# Reshaping a minibinder against a lactococcin 972 family bacteriocin

The target is a lactococcin 972 family bacteriocin from Olsenella profusa.

Target sequence: MTPVSAFAATPSTDQTTVQEHGTVVDLVVPGRHVQYPSEGGTWEYGFWNAMFRSYYTVGRCHGSTAIANGRTMRSIDTAAGRRSIAEIHGLNGPMTSAQYYYRVC

Starting binder sequence: MVKLGGTIFDLGDKLMIRANAKFYLKKFKKTGSPKYRRAFELFFNLFKKLLKAFKEAEREKENQ

Predicted structure:
């Protein structure tokens, strides 16, 4: 008697549809900004002490991203309760723009 | 170093903020564009707050 096994469904690979939420800043005025996303937790972003920064802490898988000065720093996928870190060291010269994002997985 | 609005600013931040304010004022005068006037106002208002905070920190240091 051969057992009939169902086809094991292979989970889909990571979806390219993970949504990044955040803001495009066409004028980077130094300072720490704090938001409380509807996805939960605390999202901090901005420029201070020579870094463009995006930090996110929430009770589920998450991450954050900073884009400035021709660079992109995308955090790893980060465990619930830990702070995701995306930092770009650089100058905030005139006409600098930046982008700051958070995501959930 | 001074704390303002939950952010700790150093002297380098103050100097950069002043430089940005000067740049955007010049851009506004040259172009008349409201976006450069707004940019100037944001940086200048922040610079004024920082200047006051650094001055107050200096007075406190002298009184110790």
């Amino acid at each position: 008697m051969t057992p009939v096994s169902a086809f094991a469904a292979t989970p889909s690979t990571d979806q390219t549809t993970v949504q990044e939420h955040g803001t495009v800043v066409d004028l980077v005025v130094p300072g720490r900004h704090v938001q409380y996303p509807s996805e939960g937790g605390t999202w901090e972003y901005g420029f201070w002490n020579a870094m463009f920064r995006s930090y996110y802490t929430v009770g589920r898988c998450h991450g954050s991203t900073a884009i400035a000065n021709g660079r992109t720093m995308r955090s790893i996928d980060t465990a619930a309760g830990r702070r995701s870190i995306a930092e770009i060291h650089g100058l905030n010269g005139p006409m600098t723009s930046a982008q700051y994002y958070y995501r959930v997985c | 170093m001074v704390k303002l609005g939950g952010t700790i600013f150093d002297l380098g931040d103050k100097l950069m903020i002043r430089a940005n304010a000067k740049f955007y004022l010049k851009k506004f005068k040259k172009t008349g564009s409201p976006k450069y006037r707004r940019a100037f106002e944001l940086f200048f208002n922040l610079f004024k707050k920082l200047l006051k905070a650094f001055k107050e920190a200096e007075r406190e240091k002298e009184n110790q």

None of these binders has been made or tested, so every structure and binding effect is a prediction.

## Step 1: E60->R

What happens when binder E60, in the second helix, becomes a positively charged arginine?

Prediction: The replacement is expected to help, and it joins the running best. Neither side chain keeps a steady contact with the target, while elsewhere binder M16 loses its contact with target N92. The contacts do not explain the gain.

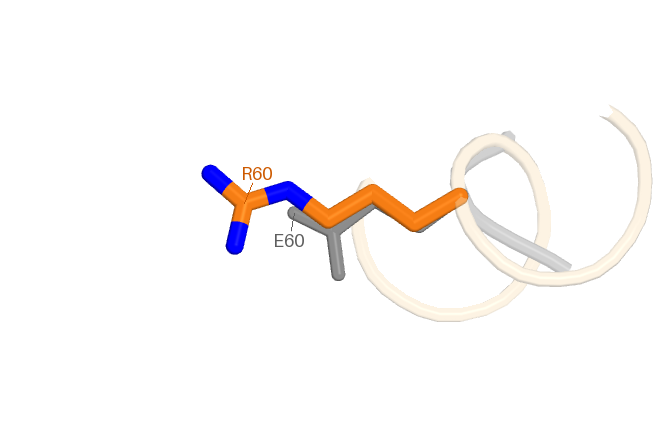
E60->R with the old binder laid onto the new pose, old side chain gray and new one orange; target residues, blue in close-ups, are too distant to appear. Each close-up shows one of several predicted models, with close polar atoms joined by dashes; the description keeps to bonds found in a majority of the models.

## Step 2: M16->Q

How does the binder fare with a polar glutamine in place of M16 in its first helix?

Prediction: The calculation strongly disfavors it, so M16 stays. The methionine rests against target P30, whereas the variant cannot be placed with confidence. In this version of the binder, that nonpolar contact may help settle the helix.

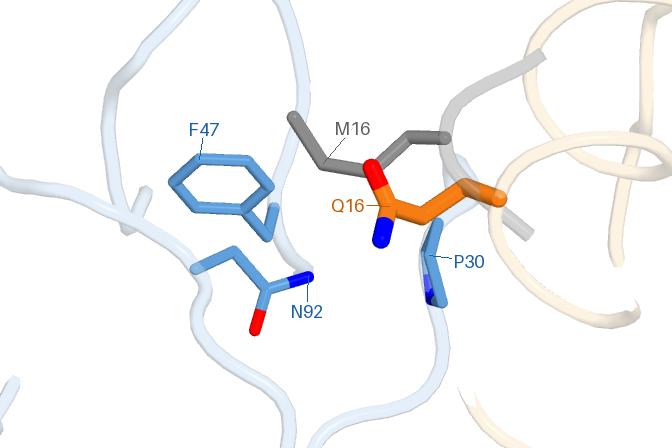
M16->Q with target P30, F47 and N92.

## Step 3: M1->Q

What does the same exchange do at M1, in the loop that begins the binder?

Prediction: It is predicted to diminish binding and is dropped. M1 has no lasting target contact. Q1 grazes target R32, and binder I8 gains packing against that same arginine, so the contacts offer no clear reason for the loss.

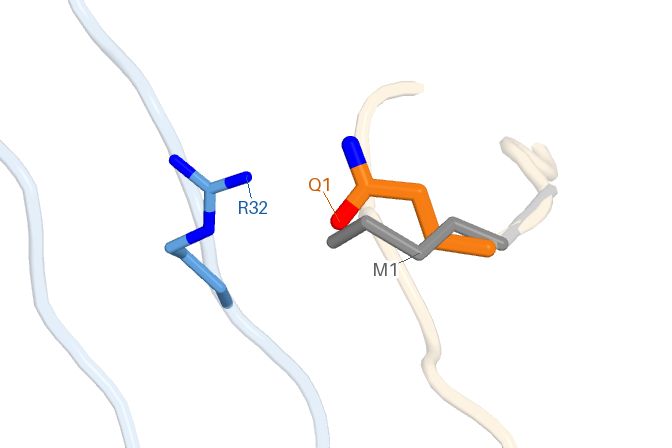
M1->Q with target R32.

## Step 4: T7->I + F9->I + F43->L

What if binder T7 and F9, in the second strand, and F43, in the second helix, all become aliphatic?

Prediction: Together they are expected to hurt badly, and none is kept. In the running best, T7 lies against target G31 and H33 and hydrogen-bonds to H33, F9 covers target G31, and F43 meets target L27 and V29. The variant has no reliable pose. Losing a hydroxyl or either ring could matter, but this step cannot separate them.

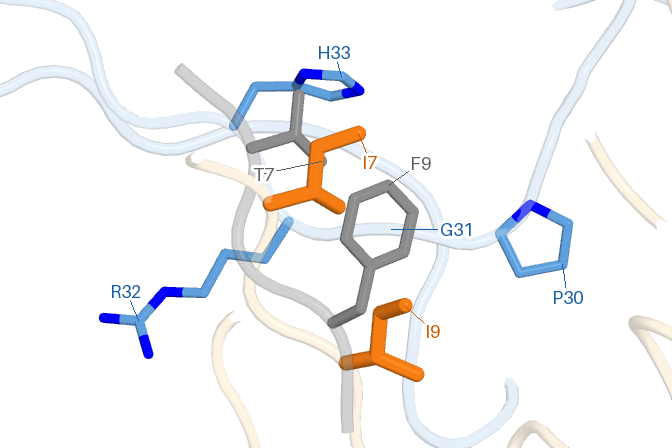
T7->I + F9->I with target P30, G31, R32 and H33.

## Step 5: D13->Y + M16->S + L46->T

How do hydroxyl-bearing side chains fare at these three positions in the binder's helices?

Prediction: The set is heavily disfavored by the calculation, leaving the running best unchanged. Binder D13 and M16 both lean on target P30, and binder L46 brushes target V29. After the replacements, the binder's placement is uncertain. Reshaping the surface around P30 is a possible cause, though no single replacement can be blamed.

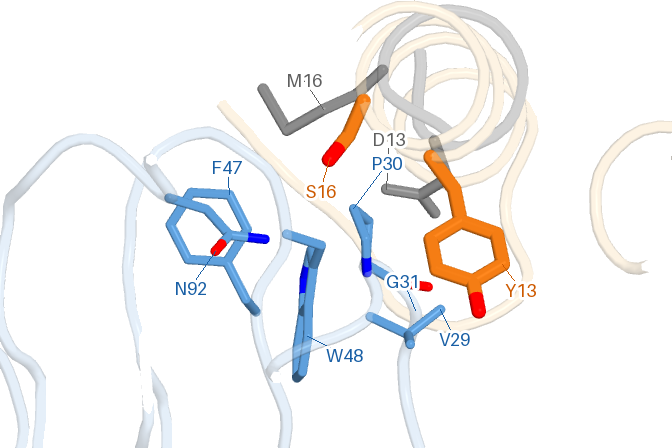
D13->Y + M16->S, laid onto the earlier design's pose, with target residues including P30, F47 and W48.

## Step 6: F9->W

What does a larger aromatic side chain do at binder position 9?

Prediction: Tryptophan is predicted to diminish binding sharply and is discarded. F9 lies against target G31, where the lack of a side chain lets a flat ring approach the backbone. With W9, no dependable pose emerges, perhaps because its fused rings are too broad for this spot.

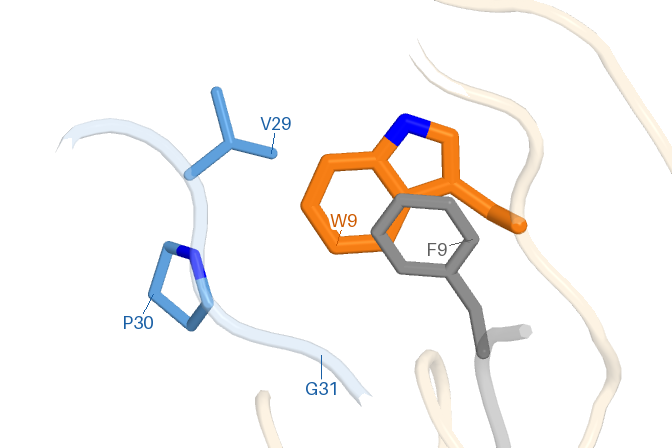
F9->W with target V29, P30 and G31.

## Step 7: F9->Y + L15->M + N20->D

What about tyrosine at binder position 9, along with two replacements in the first helix?

Prediction: The combination is predicted to boost binding and becomes the running best. Y9 covers target G31 as F9 did, consistent with their shared six-membered ring. Binder position 15 still has no steady target contact, and D20 grazes target P30 just as N20 did. These unchanged contacts do not reveal which replacement helps or why.

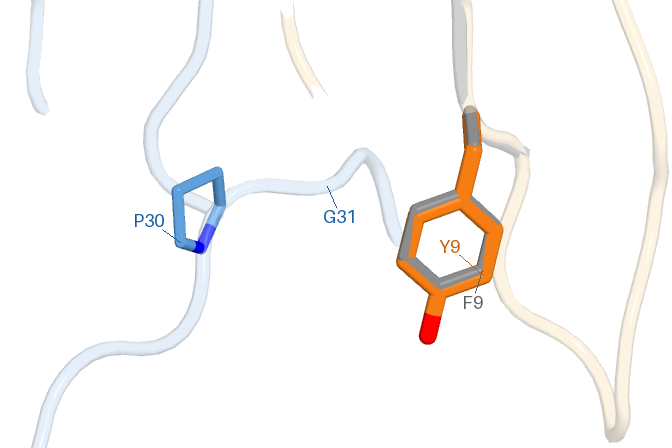
F9->Y with target P30 and G31.

## Step 8: D13->E

What happens if binder D13, in the first helix, keeps its charge but grows by one carbon?

Prediction: The replacement is expected to hurt greatly, so D13 remains. The aspartate sits against target P30, while the glutamate variant cannot be positioned reliably. Since the charge is the same, side-chain length or shape probably matters here.

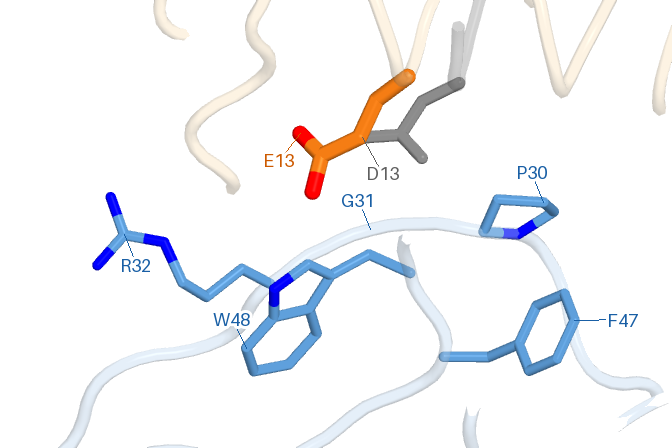
D13->E with target P30, G31, R32, F47 and W48.

## Step 9: M16->Q

How does glutamine at position 16 fare now that the binder carries Y9, M15 and D20?

Prediction: This time it is favored by the calculation and enters the running best. M16 touches target P30 and F47, whereas Q16 keeps only P30, which does not explain the gain. The same replacement was strongly disfavored in step 2, so its effect appears to depend on the step 7 replacements. Binder D20, one helical turn away, is a plausible but unproven influence.

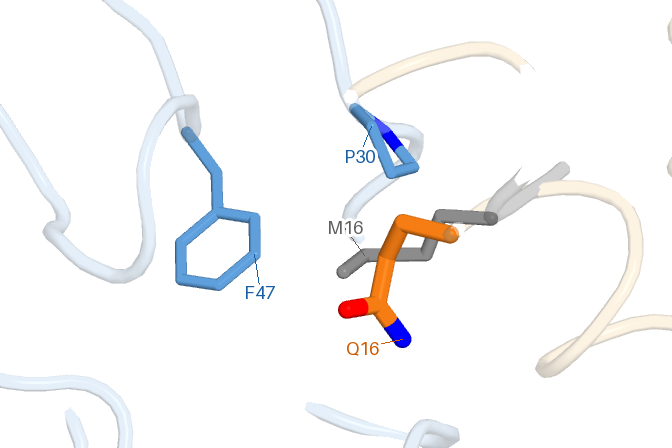
M16->Q with target P30 and F47.

## Step 10: D13->E

With Q16 now one turn along the helix, what does glutamate do at binder position 13?

Prediction: It is again predicted to diminish binding greatly, and D13 stays. Here E13 retains the aspartate's contact with target P30 and also reaches target W48, while binder F43 gains a contact with P30. The added contacts leave the loss unexplained, and show that touching more of the target need not improve a design.

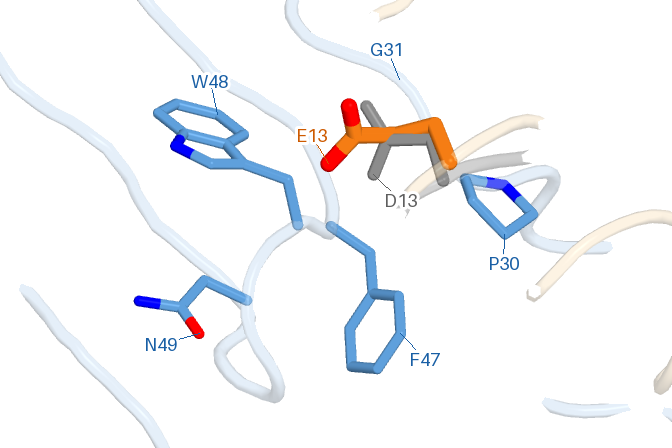
D13->E with target P30, G31, F47, W48 and N49.

## Step 11: E41->L

What comes of trading the charged E41, in the binder's second helix, for a nonpolar leucine?

Prediction: Binding is expected to stay about the same, and the running best keeps E41. Neither residue steadily engages the target, which fits a position with little role at the interface.

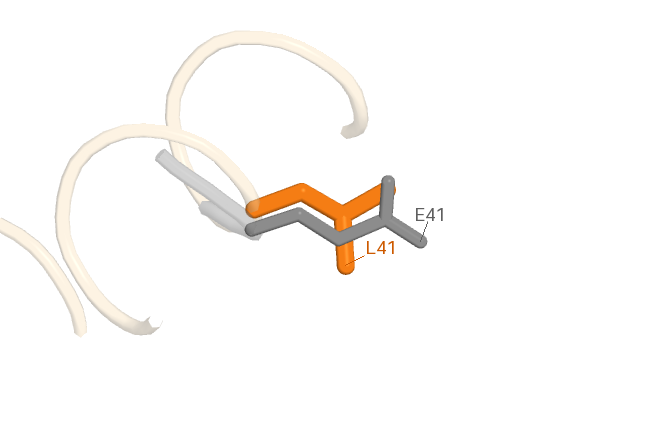
E41->L, with no target residue near enough to draw.

## Step 12: M1->Q + D13->E + P34->E

How does the binder respond when Q1 and E13 come with a glutamate at position 34 in its second helix?

Prediction: The calculation disfavors the trio, and it is set aside. Q1 skims target R32, as M1 now does, and position 34 has no steady target contact either way. E13 again touches target W48 as well as P30, and binder G6 gains a backbone hydrogen bond with the backbone of target V34. Both M1->Q and D13->E were disfavored alone, so either may contribute.

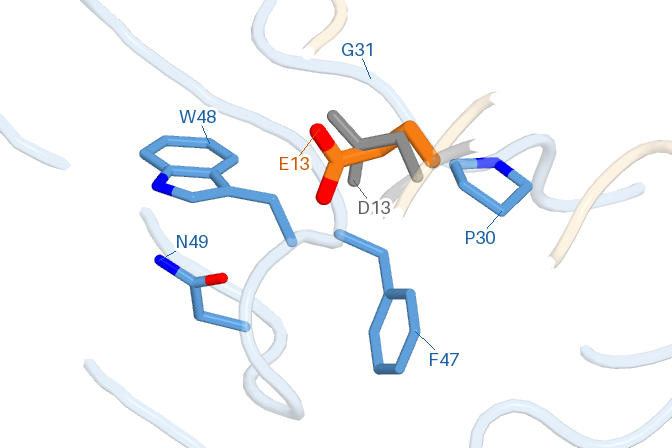
D13->E with target P30, G31, F47, W48 and N49.

## Step 13: D20->I

What if binder D20, in the first helix, becomes a hydrophobic isoleucine?

Prediction: This is expected to hurt severely, so D20 is retained. In the running best, D20 rests against target P94, but the variant has no trustworthy pose. Although a nonpolar residue might seem a natural partner for proline, isoleucine branches close to the backbone and may fit poorly here.

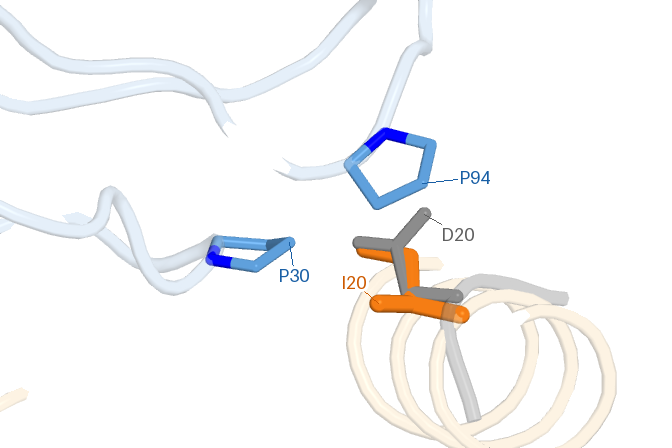
D20->I with target P30 and P94.

## Step 14: L42->Y

What does an aromatic ring do in place of L42 in the binder's second helix?

Prediction: Tyrosine is strongly disfavored by the calculation, and L42 stays. The leucine only brushes target V29, while Y42 packs more fully against it. That contact does not account for the loss, though the extra bulk or the hydroxyl may be hard to accommodate.

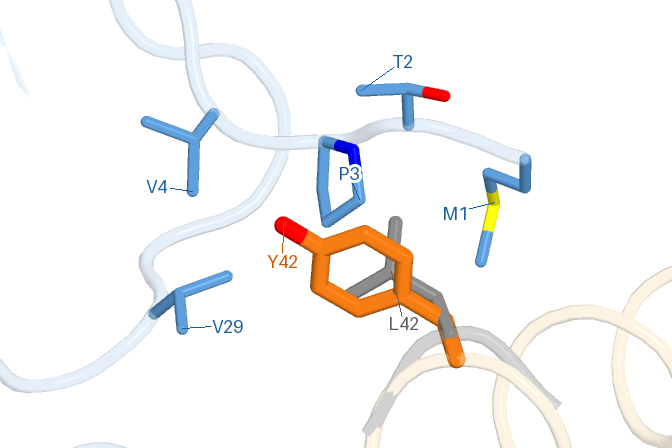
L42->Y with target M1, T2, P3, V4 and V29.

## Step 15: D13->E + K27->E + F44->H

What happens when E13 is accompanied by one further replacement in each binder helix?

Prediction: The set is predicted to diminish binding and is not carried forward. Binder positions 27 and 44 make no lasting target contact before or after. E13 once more adds target W48 to the contact with P30. Its showing alone makes it the likeliest cause, but the other two replacements are not isolated.

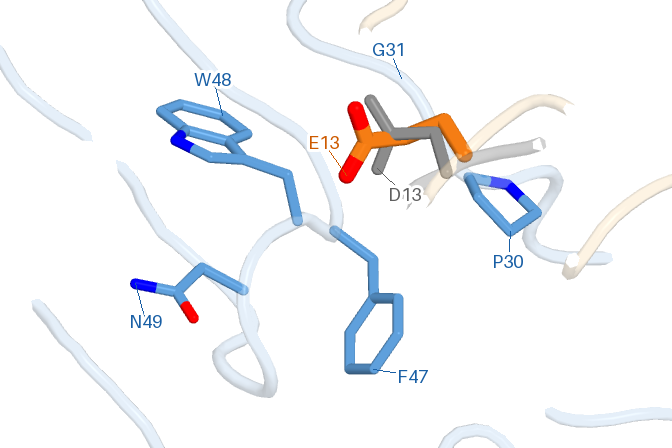
D13->E with target P30, G31, F47, W48 and N49.

## Step 16: T7->Q

How does a longer polar side chain fare at position 7 in the binder's second strand?

Prediction: Glutamine is expected to hurt a great deal, so T7 remains. Like threonine, it touches and hydrogen-bonds to target H33, but it loses the contact with target G31. The hydrogen bond alone seems insufficient, and threonine's compact, branched shape, well suited to strands, may matter too.

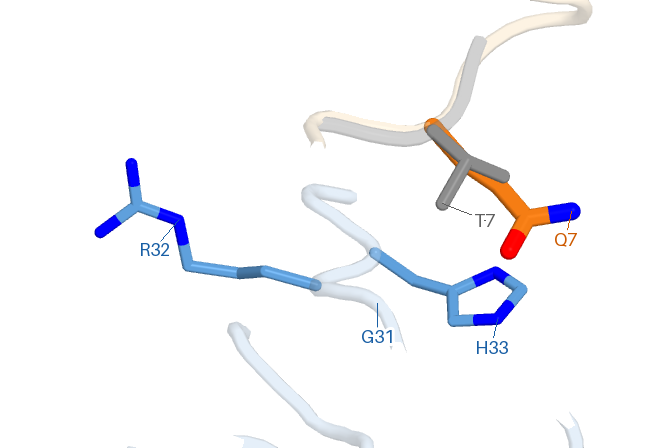
T7->Q with target G31, R32 and H33.

## Step 17: D20->V

What does valine, one carbon smaller than isoleucine, do at binder position 20?

Prediction: The calculation heavily disfavors it, and the running best stands. D20 lies against target P94, whereas the valine variant cannot be placed with any certainty. Valine and isoleucine are both nonpolar and branched near the backbone, so either property could be responsible.

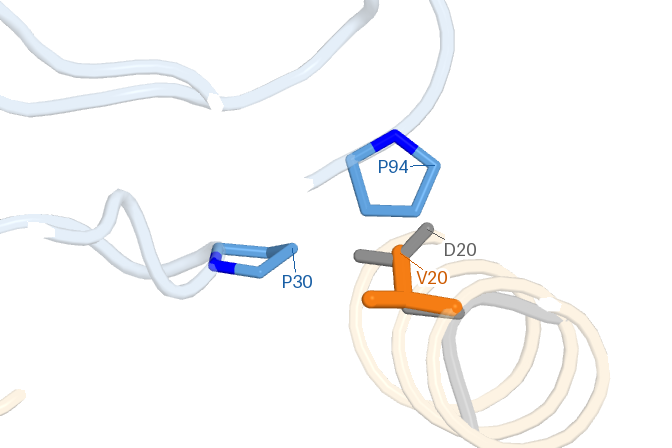
D20->V, laid onto the earlier design's pose, with target P30 and P94.

## The final design: F9->Y + L15->M + M16->Q + N20->D + E60->R

The overall best is the design from step 9. Together, its five replacements are predicted to boost binding greatly over the start, and its interface is modelled with confidence.

Final binder sequence: MVKLGGTIYDLGDKMQIRADAKFYLKKFKKTGSPKYRRAFELFFNLFKKLLKAFKEAERRKENQ

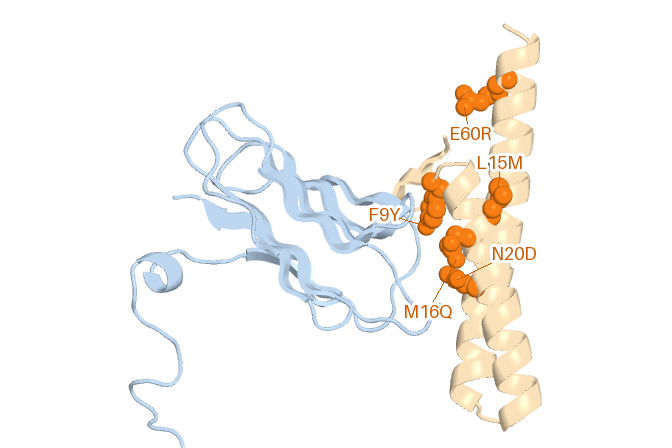
The whole final complex, with the target pale blue, the binder pale orange and side chains that differ from the start as orange spheres.

## What this target wants from a binder

The predictions favor a binder strand lying along target G31 to H33, with binder I8 pairing its backbone with that of target R32. Position 7 suits a compact threonine that touches target G31 and hydrogen-bonds to H33. Position 9 suits a single aromatic ring, tyrosine or phenylalanine, over that glycine.

In the binder's first helix, D13, Q16 and I17 gather around target P30. The short aspartate is preferred at 13, while glutamine at 16 is favored only in the design carrying Y9, M15 and D20. Binder D20, F23 and Y24 meet target P94, and position 20 appears to want a small polar side chain.

Binder Y24, K35 and Y36 surround target M95, with Y24 hydrogen-bonding to its backbone, and binder F43 covers target L27 and V29. These largely aromatic contacts are features of the model whose individual importance is untested.

The predictions argue against longer side chains at binder positions 7 and 13, tryptophan at 9, isoleucine or valine at 20, and tyrosine at 42. They favor keeping the compact fit around target P30 and G31, and judging each replacement in the sequence that will carry it.